The target is the polymer-forming cytoskeletal protein from Bacillus.

Target sequence: MRFLNLFSRGKTSTFVSGNGKVNINGVTYEGNSITITNNEVLIDGKAVESSVSGVVKVKIEGSPVKVYSDASVEVRGDVLGDVDSGGSVNCGNVKGNVDAGGSVRCGTVGGSVDAGGSVSMRR

Starting binder sequence: SLEPEAEFLARHLVRRLKRKGASVTEAERERLVERYRRRVRELGYDFDFRAVPRPDRPGYHDYGYKLHRA

In silico complex, binder last:
Amino acid sequence: MRFLNLFSRGKTSTFVSGNGKVNINGVTYEGNSITITNNEVLIDGKAVESSVSGVVKVKIEGSPVKVYSDASVEVRGDVLGDVDSGGSVNCGNVKGNVDAGGSVRCGTVGGSVDAGGSVSMRR
Amino acid sequence: SLEPEAEFLARHLVRRLKRKGASVTEAERERLVERYRRRVRELGYDFDFRAVPRPDRPGYHDYGYKLHRA
Repeated sequence: MRFLNLFSRGKTSTFVSGNGKVNINGVTYEGNSITITNNEVLIDGKAVESSVSGVVKVKIEGSPVKVYSDASVEVRGDVLGDVDSGGSVNCGNVKGNVDAGGSVRCGTVGGSVDAGGSVSMRR
Repeated sequence: SLEPEAEFLARHLVRRLKRKGASVTEAERERLVERYRRRVRELGYDFDFRAVPRPDRPGYHDYGYKLHRA
């Protein structure tokens, strides 16, 4: 039985739902569900022409339900579910959990916070 | 397809456990695995998980997962 190792070199996975606009490495995508895998971008389940490698940072306008990314994540609004990031997280209030590889700066968290760096929570 | 998202969650679990290194207890590991398994199951998947102690690094483990449909 082969256990999968983390991910391919130079590739980053990102999954955002419940949001209209997501900026990934300076490129803005619109939709209710935005997925990046294997250098392919899917908007609401449909592949788009652009190819993305080495996602470094994800910026989200609005209040997404779900934000999963290997990259650092910035959300202007609240997260109505969970945040899982391979890097740092900066966001508003989070109803679910926050898991980050780096530091976390956020509002209140309804679930757990697990960070590789410092945690700063605003009231 | 929900499989790539489920694989992300299983992979992220392993990354978080590796980052914690020797500081993660068996109880904490079991709780994290269960939490991620619940989220993966909501997507229609499950995973086998393995933590194998490293003989050369006390407190450290080699981790792996295998994703499959629930």

All structures and binding effects described here are computed predictions, and none has been measured.

## Mutant 1: K20→E

K20, on helix 1 of the binder, forms a salt bridge with target D114. Replacing it with glutamate has a strongly negative predicted effect, so the starting sequence remains the working design. The mutant cannot be placed reliably on the target, probably because an attraction to D114 becomes a repulsion.

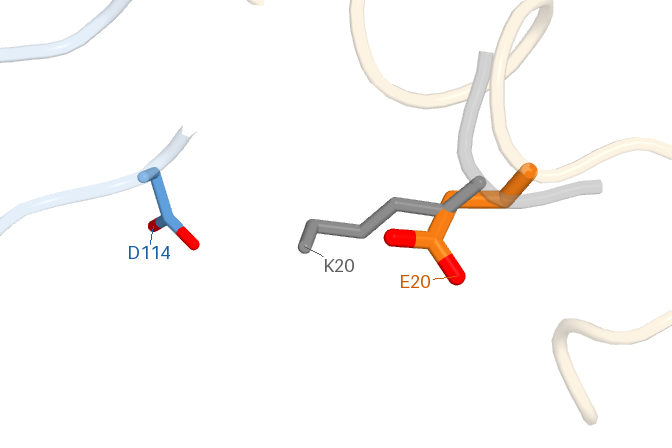
K20→E beside target D114, with the old side chain in gray, the new one in orange and the target in blue. Dashes in these pictures mark polar contacts in a single prediction; the discussion ignores those that don't recur across predictions.

## Mutant 2: R39→E

On helix 2, binder R39 pairs with target D82 and D84, and also rests against and hydrogen-bonds to target Y68. Computed binding goes down with glutamate here. No dependable binding mode emerges, plausibly because the new carboxylate would face the target's aspartates.

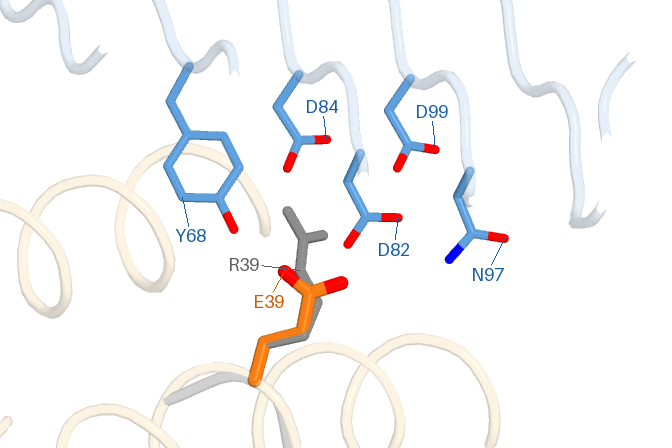
R39→E superposed on the working design's pose, with target Y68, D82 and D84.

## Mutant 3: P4→R

Binder P4, early in helix 1, lies against target F15. The arginine mutant is less likely to bind, by the model, and its position on the target is uncertain. A long, charged side chain may be a poor substitute for a compact ring next to phenylalanine.

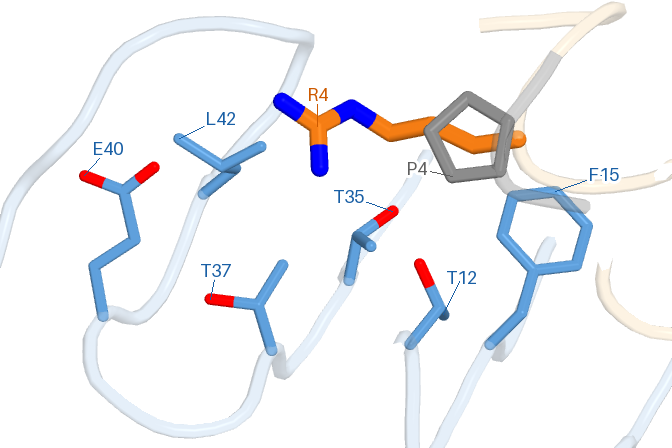
P4→R near target T12, F15 and T35.

## Mutant 4: Y65→S

Y65, on strand 2 of the binder, touches L4 near the target's N terminus. Serine is expected to help, and this mutant becomes the working design.

S65 makes no lasting contact, but the binder moves. Its E7 and R11 gain hydrogen bonds to the backbone of target T12, and its H12 gains one to target D99. Binder P4 and F8 leave target F15, and binder R50 leaves target F3. Removing the ring may free helix 1 to settle into a better polar fit.

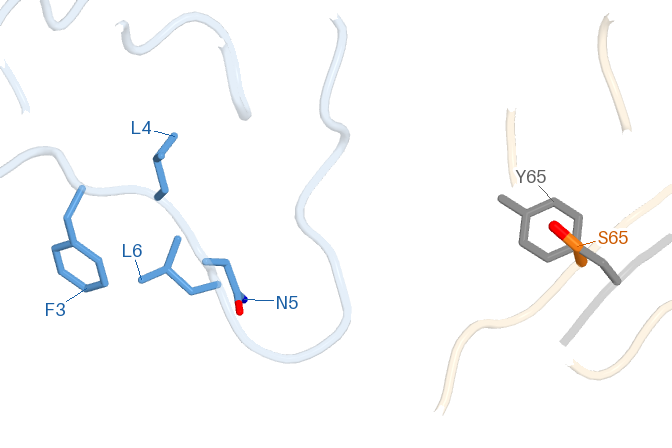
Y65→S with target F3, L4, N5 and L6.

## Mutant 5: Y36→H

Binder Y36, on helix 2, hydrogen-bonds to target D84. With histidine, computed binding goes down sharply. H36 has no consistent partner on the target, and binder H12 loses its packing against target S85. The shorter side chain probably cannot reach the aspartate.

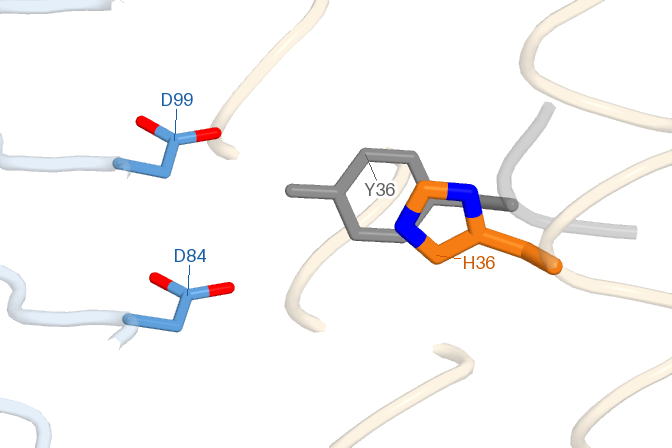
Y36→H with target D84 and D99.

## Mutant 6: R19→Y

From helix 1, binder R19 forms a salt bridge with target D99 and lies over target G101. Tyrosine is expected to hurt considerably. The model finds no convincing arrangement for the complex, which suggests that a neutral ring cannot replace the positive charge at this acidic patch.

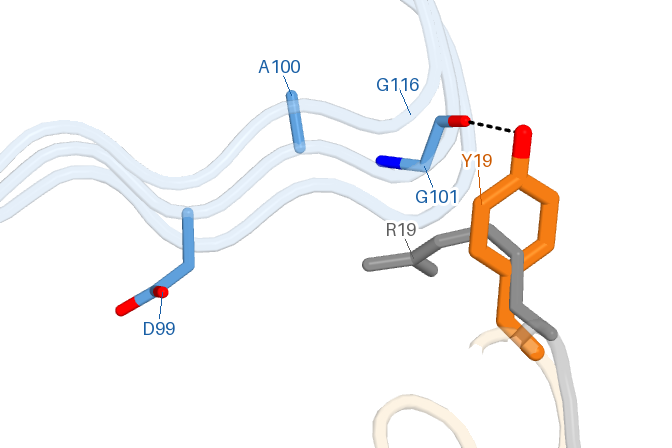
R19→Y near target D99, A100, G101 and G116.

## Mutant 7: R11→Y

Binder R11, on helix 1, pairs with target D70 and hydrogen-bonds to the backbone of target T12. The tyrosine mutant is inferior by the score. The binder shifts, and Y11 leans on target G10, a contact that apparently does not make up for the lost polar bonds.

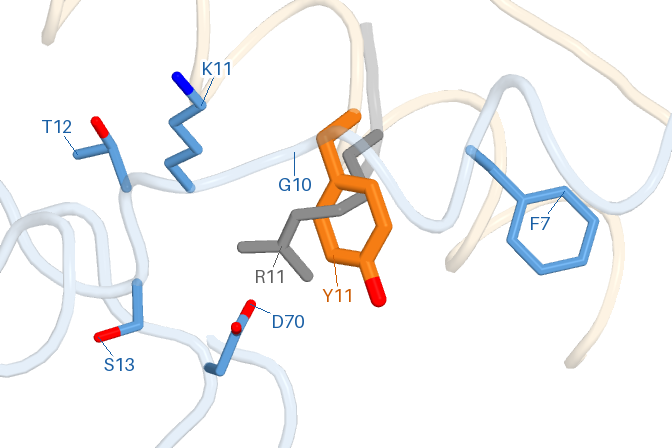
R11→Y with target G10, T12 and D70.

## Mutant 8: R39→H

In the working design, R39 on helix 2 bridges target D82 and D84. The predicted effect of histidine is strongly negative, and the binding mode becomes uncertain. Histidine is shorter and mostly neutral. Taken with R39→E, this suggests that the site needs a long, positive side chain, and that merely avoiding an acid is not enough.

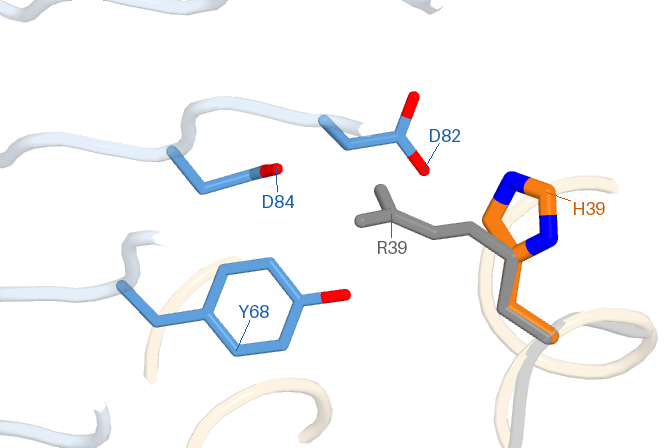
R39→H superposed on the working design's pose, with target Y68, D82 and D84.

## Mutant 9: R11→A

Alanine truncates binder R11, the helix 1 residue that engages target D70 and the T12 backbone. This mutant is much less likely to bind, by the model.

A11 only grazes target G10, and the binder moves. Its E5 gains a hydrogen bond to target Y68, but its E7 and H12 lose theirs to target T12 and D99, respectively, and its R15 leaves target G86. The arginine seems to hold the helix in register.

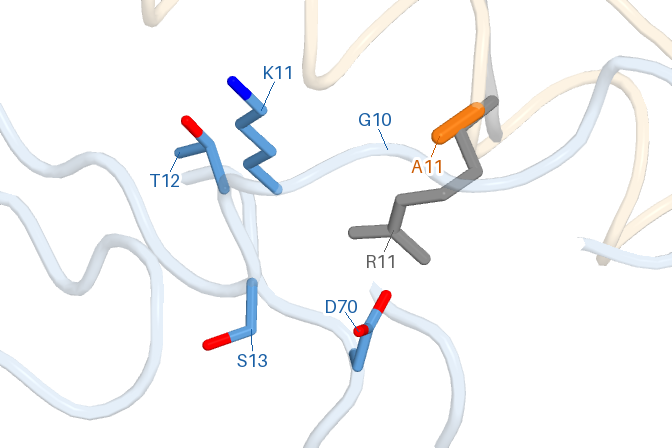
R11→A near target G10, T12 and D70.

## Mutant 10: A10→L

Binder A10 sits on helix 1 without a regular target contact. Computed binding goes down steeply with leucine. L10 does not engage the target either, while binder E7 loses its hydrogen bond to the backbone of target T12. The added bulk may disturb the binder's own packing, but the contacts do not explain so large an effect.

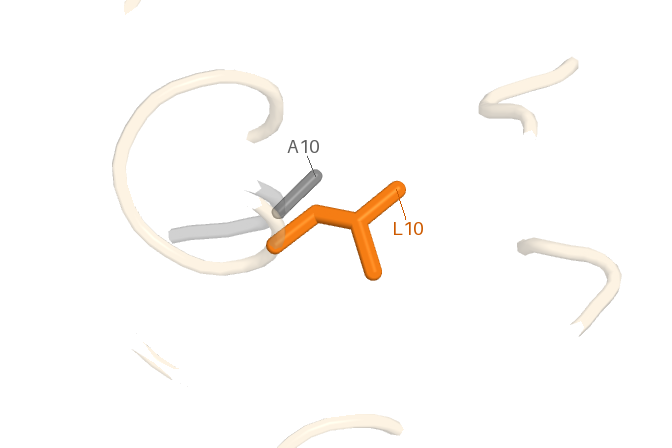
A10→L, with no target residue close enough to be drawn.

## Mutant 11: E42→A

E42, on helix 2 of the binder, has no stable contact with the target. The alanine mutant is far superior by the score and becomes the working design, retaining Y65→S.

A42 also stays out of contact, and the only gain is packing of binder F8 against target D84. This hardly accounts for the improvement. One possibility is that removing a negative charge eases long-range repulsion from the target's acidic face.

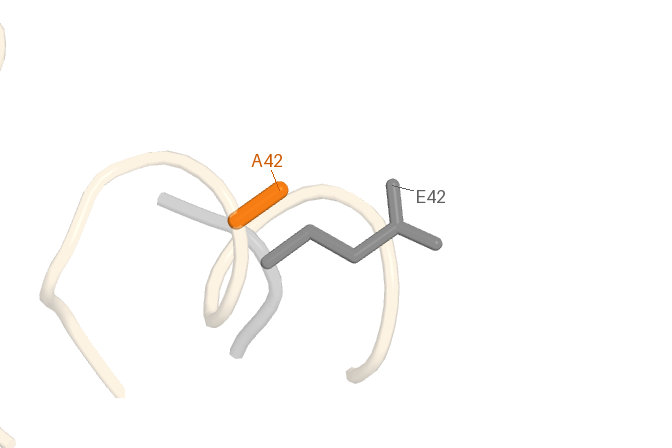
E42→A, with no target residue near enough to show.

## Mutant 12: Y36→K

Lysine replaces binder Y36, the helix 2 hydrogen-bond partner of target D84. Computed binding is essentially unchanged, and the working design keeps tyrosine.

K36 forms salt bridges with target D84 and D99. Elsewhere, contacts are exchanged: binder F8 gains target D70, for example, while binder R15 loses target G86. Unlike histidine, lysine still reaches D84, which may explain why it is tolerated.

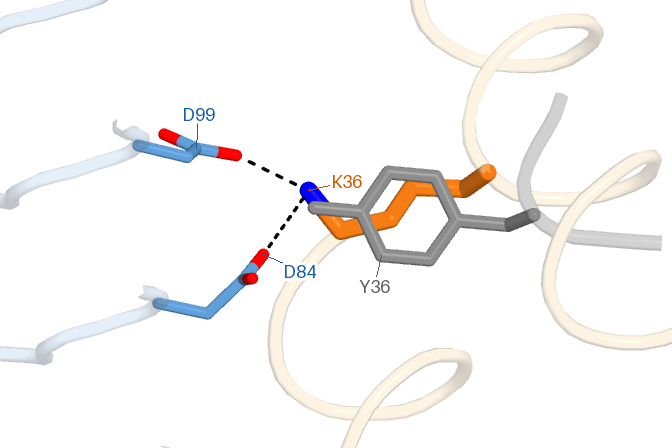
Y36→K with target D84 and D99.

## Mutant 13: R11→Y

With A42 in place, binder R11 still bonds to target D70 and the T12 backbone, and it also lies against the like-charged target K11. Tyrosine has a negative predicted effect in this background too.

The binder shifts, and Y11 rests on target R9 and G10. Among other changes, binder Y36 gains a hydrogen bond to target D99, while binder F8 leaves target D84. Arginine's polar bonds appear to outweigh any repulsion from the lysine.

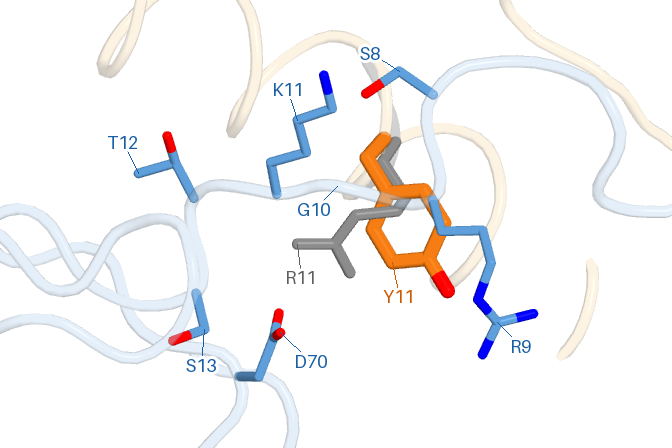
R11→Y among target R9, G10, K11, T12 and D70.

## Mutant 14: S65→Y

This mutation restores tyrosine on binder strand 2, where S65 has no persistent target contact. The reversion is expected to hurt greatly.

Y65 only brushes target F3 and S8. Binder E7 loses its hydrogen bonds to target T12, and binder R11 no longer rests on target K11. In agreement with mutant 4, a ring here seems to interfere with the seating of helix 1 on this target loop.

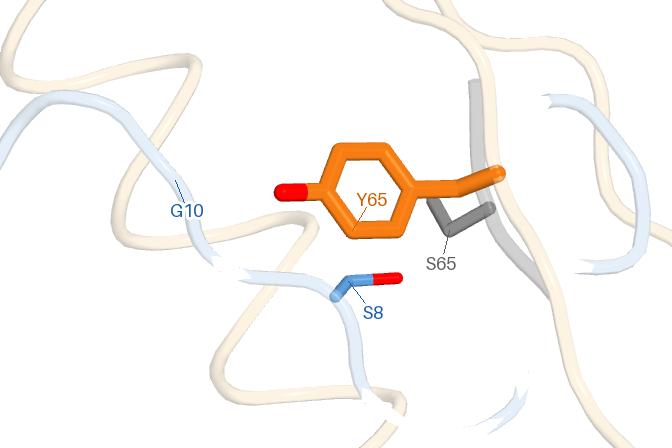
S65→Y near target S8 and G10.

## Mutant 15: P4→A

Early in helix 1, binder P4 now lies against target T12 and hydrogen-bonds to it through its own backbone. The alanine mutant is far inferior by the score.

A4 still touches T12 but lacks the hydrogen bond, and binder E7 loses its hold on target K11 and T12. Since arginine also fares worse here, proline's rigidity may be what aligns this end of the helix.

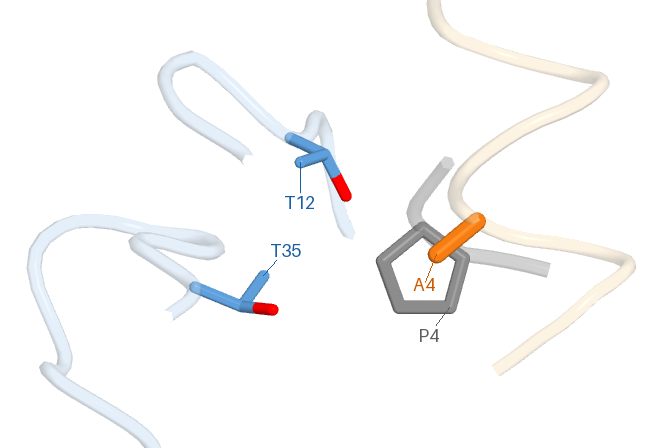
P4→A with target T12 and T35.

## Mutant 16: H12→R

Binder H12, midway along helix 1, sits against target D84 and S85 and hydrogen-bonds to target D99. Arginine makes the design much less likely to bind, by the model.

R12 forms a salt bridge with target D84, and binder R35 and R39 gain bridges to target D99. However, the binder moves, taking its P4 off target T12 and its R15 off target G86. The longer side chain probably adds charge pairs at the expense of overall fit.

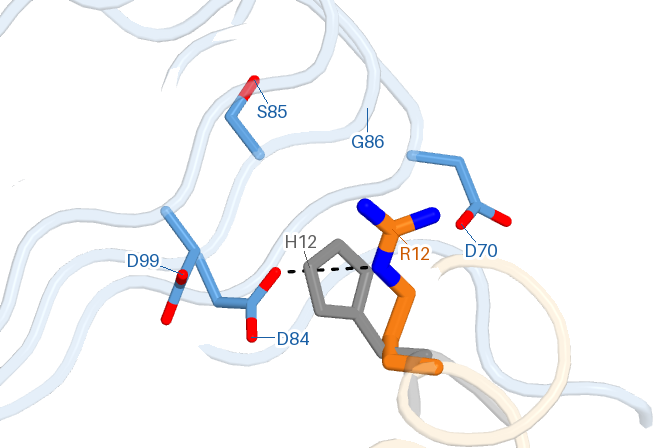
H12→R with target D84, S85, G86 and D99.

## Mutant 17: F8→L

On helix 1, binder F8 nestles among target T12, Y68, S69 and D84. Computed binding goes down markedly with leucine.

L8 touches target T12, T14 and Y68, but not S69 or D84. Binder H12 gains contacts with target S69, D70 and D84, while binder P4 and E7 lose hydrogen bonds to target T12. The broad aromatic ring likely sets the helix position in a way leucine cannot.

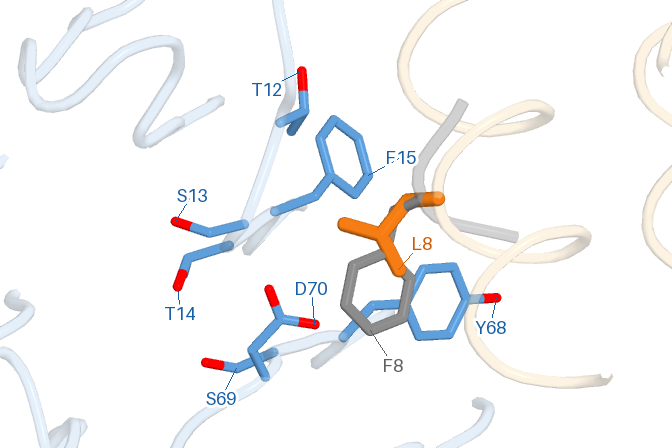
F8→L among target T12, T14, Y68 and S69.

## Final design and predicted preferences

The best design is E42→A/Y65→S. It is far superior to the start by the score, and its interface is predicted with confidence.

Final binder sequence: SLEPEAEFLARHLVRRLKRKGASVTEAERERLVERYRRRVRALGYDFDFRAVPRPDRPGYHDYGSKLHRA

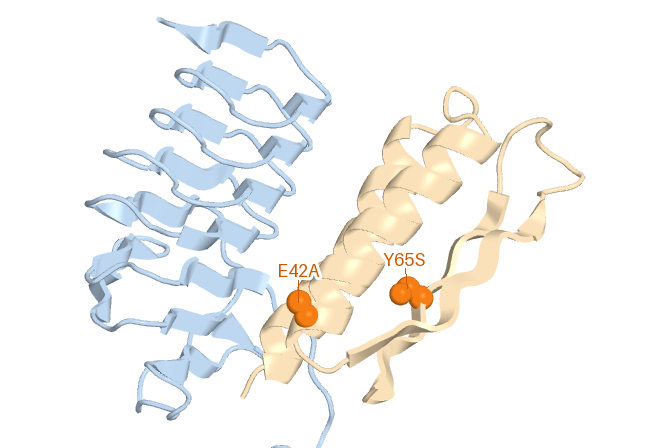
The final complex, with the target in pale blue, the binder in pale orange and the side chains of E42→A/Y65→S as orange spheres.

The predictions favor long, positive side chains facing the target's aspartates. Binder R11 and R15 pair with target D70, binder R16, R19 and K20 cover the target's D99 and D114 patch, and binder R39 spans target D82 and D84. Binder position 36 appears to need a donor that reaches target D84, with tyrosine and lysine serving about equally.

They also favor a close fit along helix 1, with a rigid P4, an aromatic F8, a compact, polar H12 and an E7 that hydrogen-bonds to target T12. Binder E5 pairs with target K66, and binder L9 rests on target Y68. The roles of binder E5, E7, L9, R15 and R16 are inferred from contacts alone. Outside the interface, small residues are preferred: alanine over leucine at binder position 10, alanine over glutamate at 42 and serine over tyrosine at 65.

By the model, the changes to avoid are removing or reversing the positive charges at the interface, replacing binder P4 or F8, and putting arginine at binder position 12, where extra salt bridges come with a shifted binder and weaker predicted binding.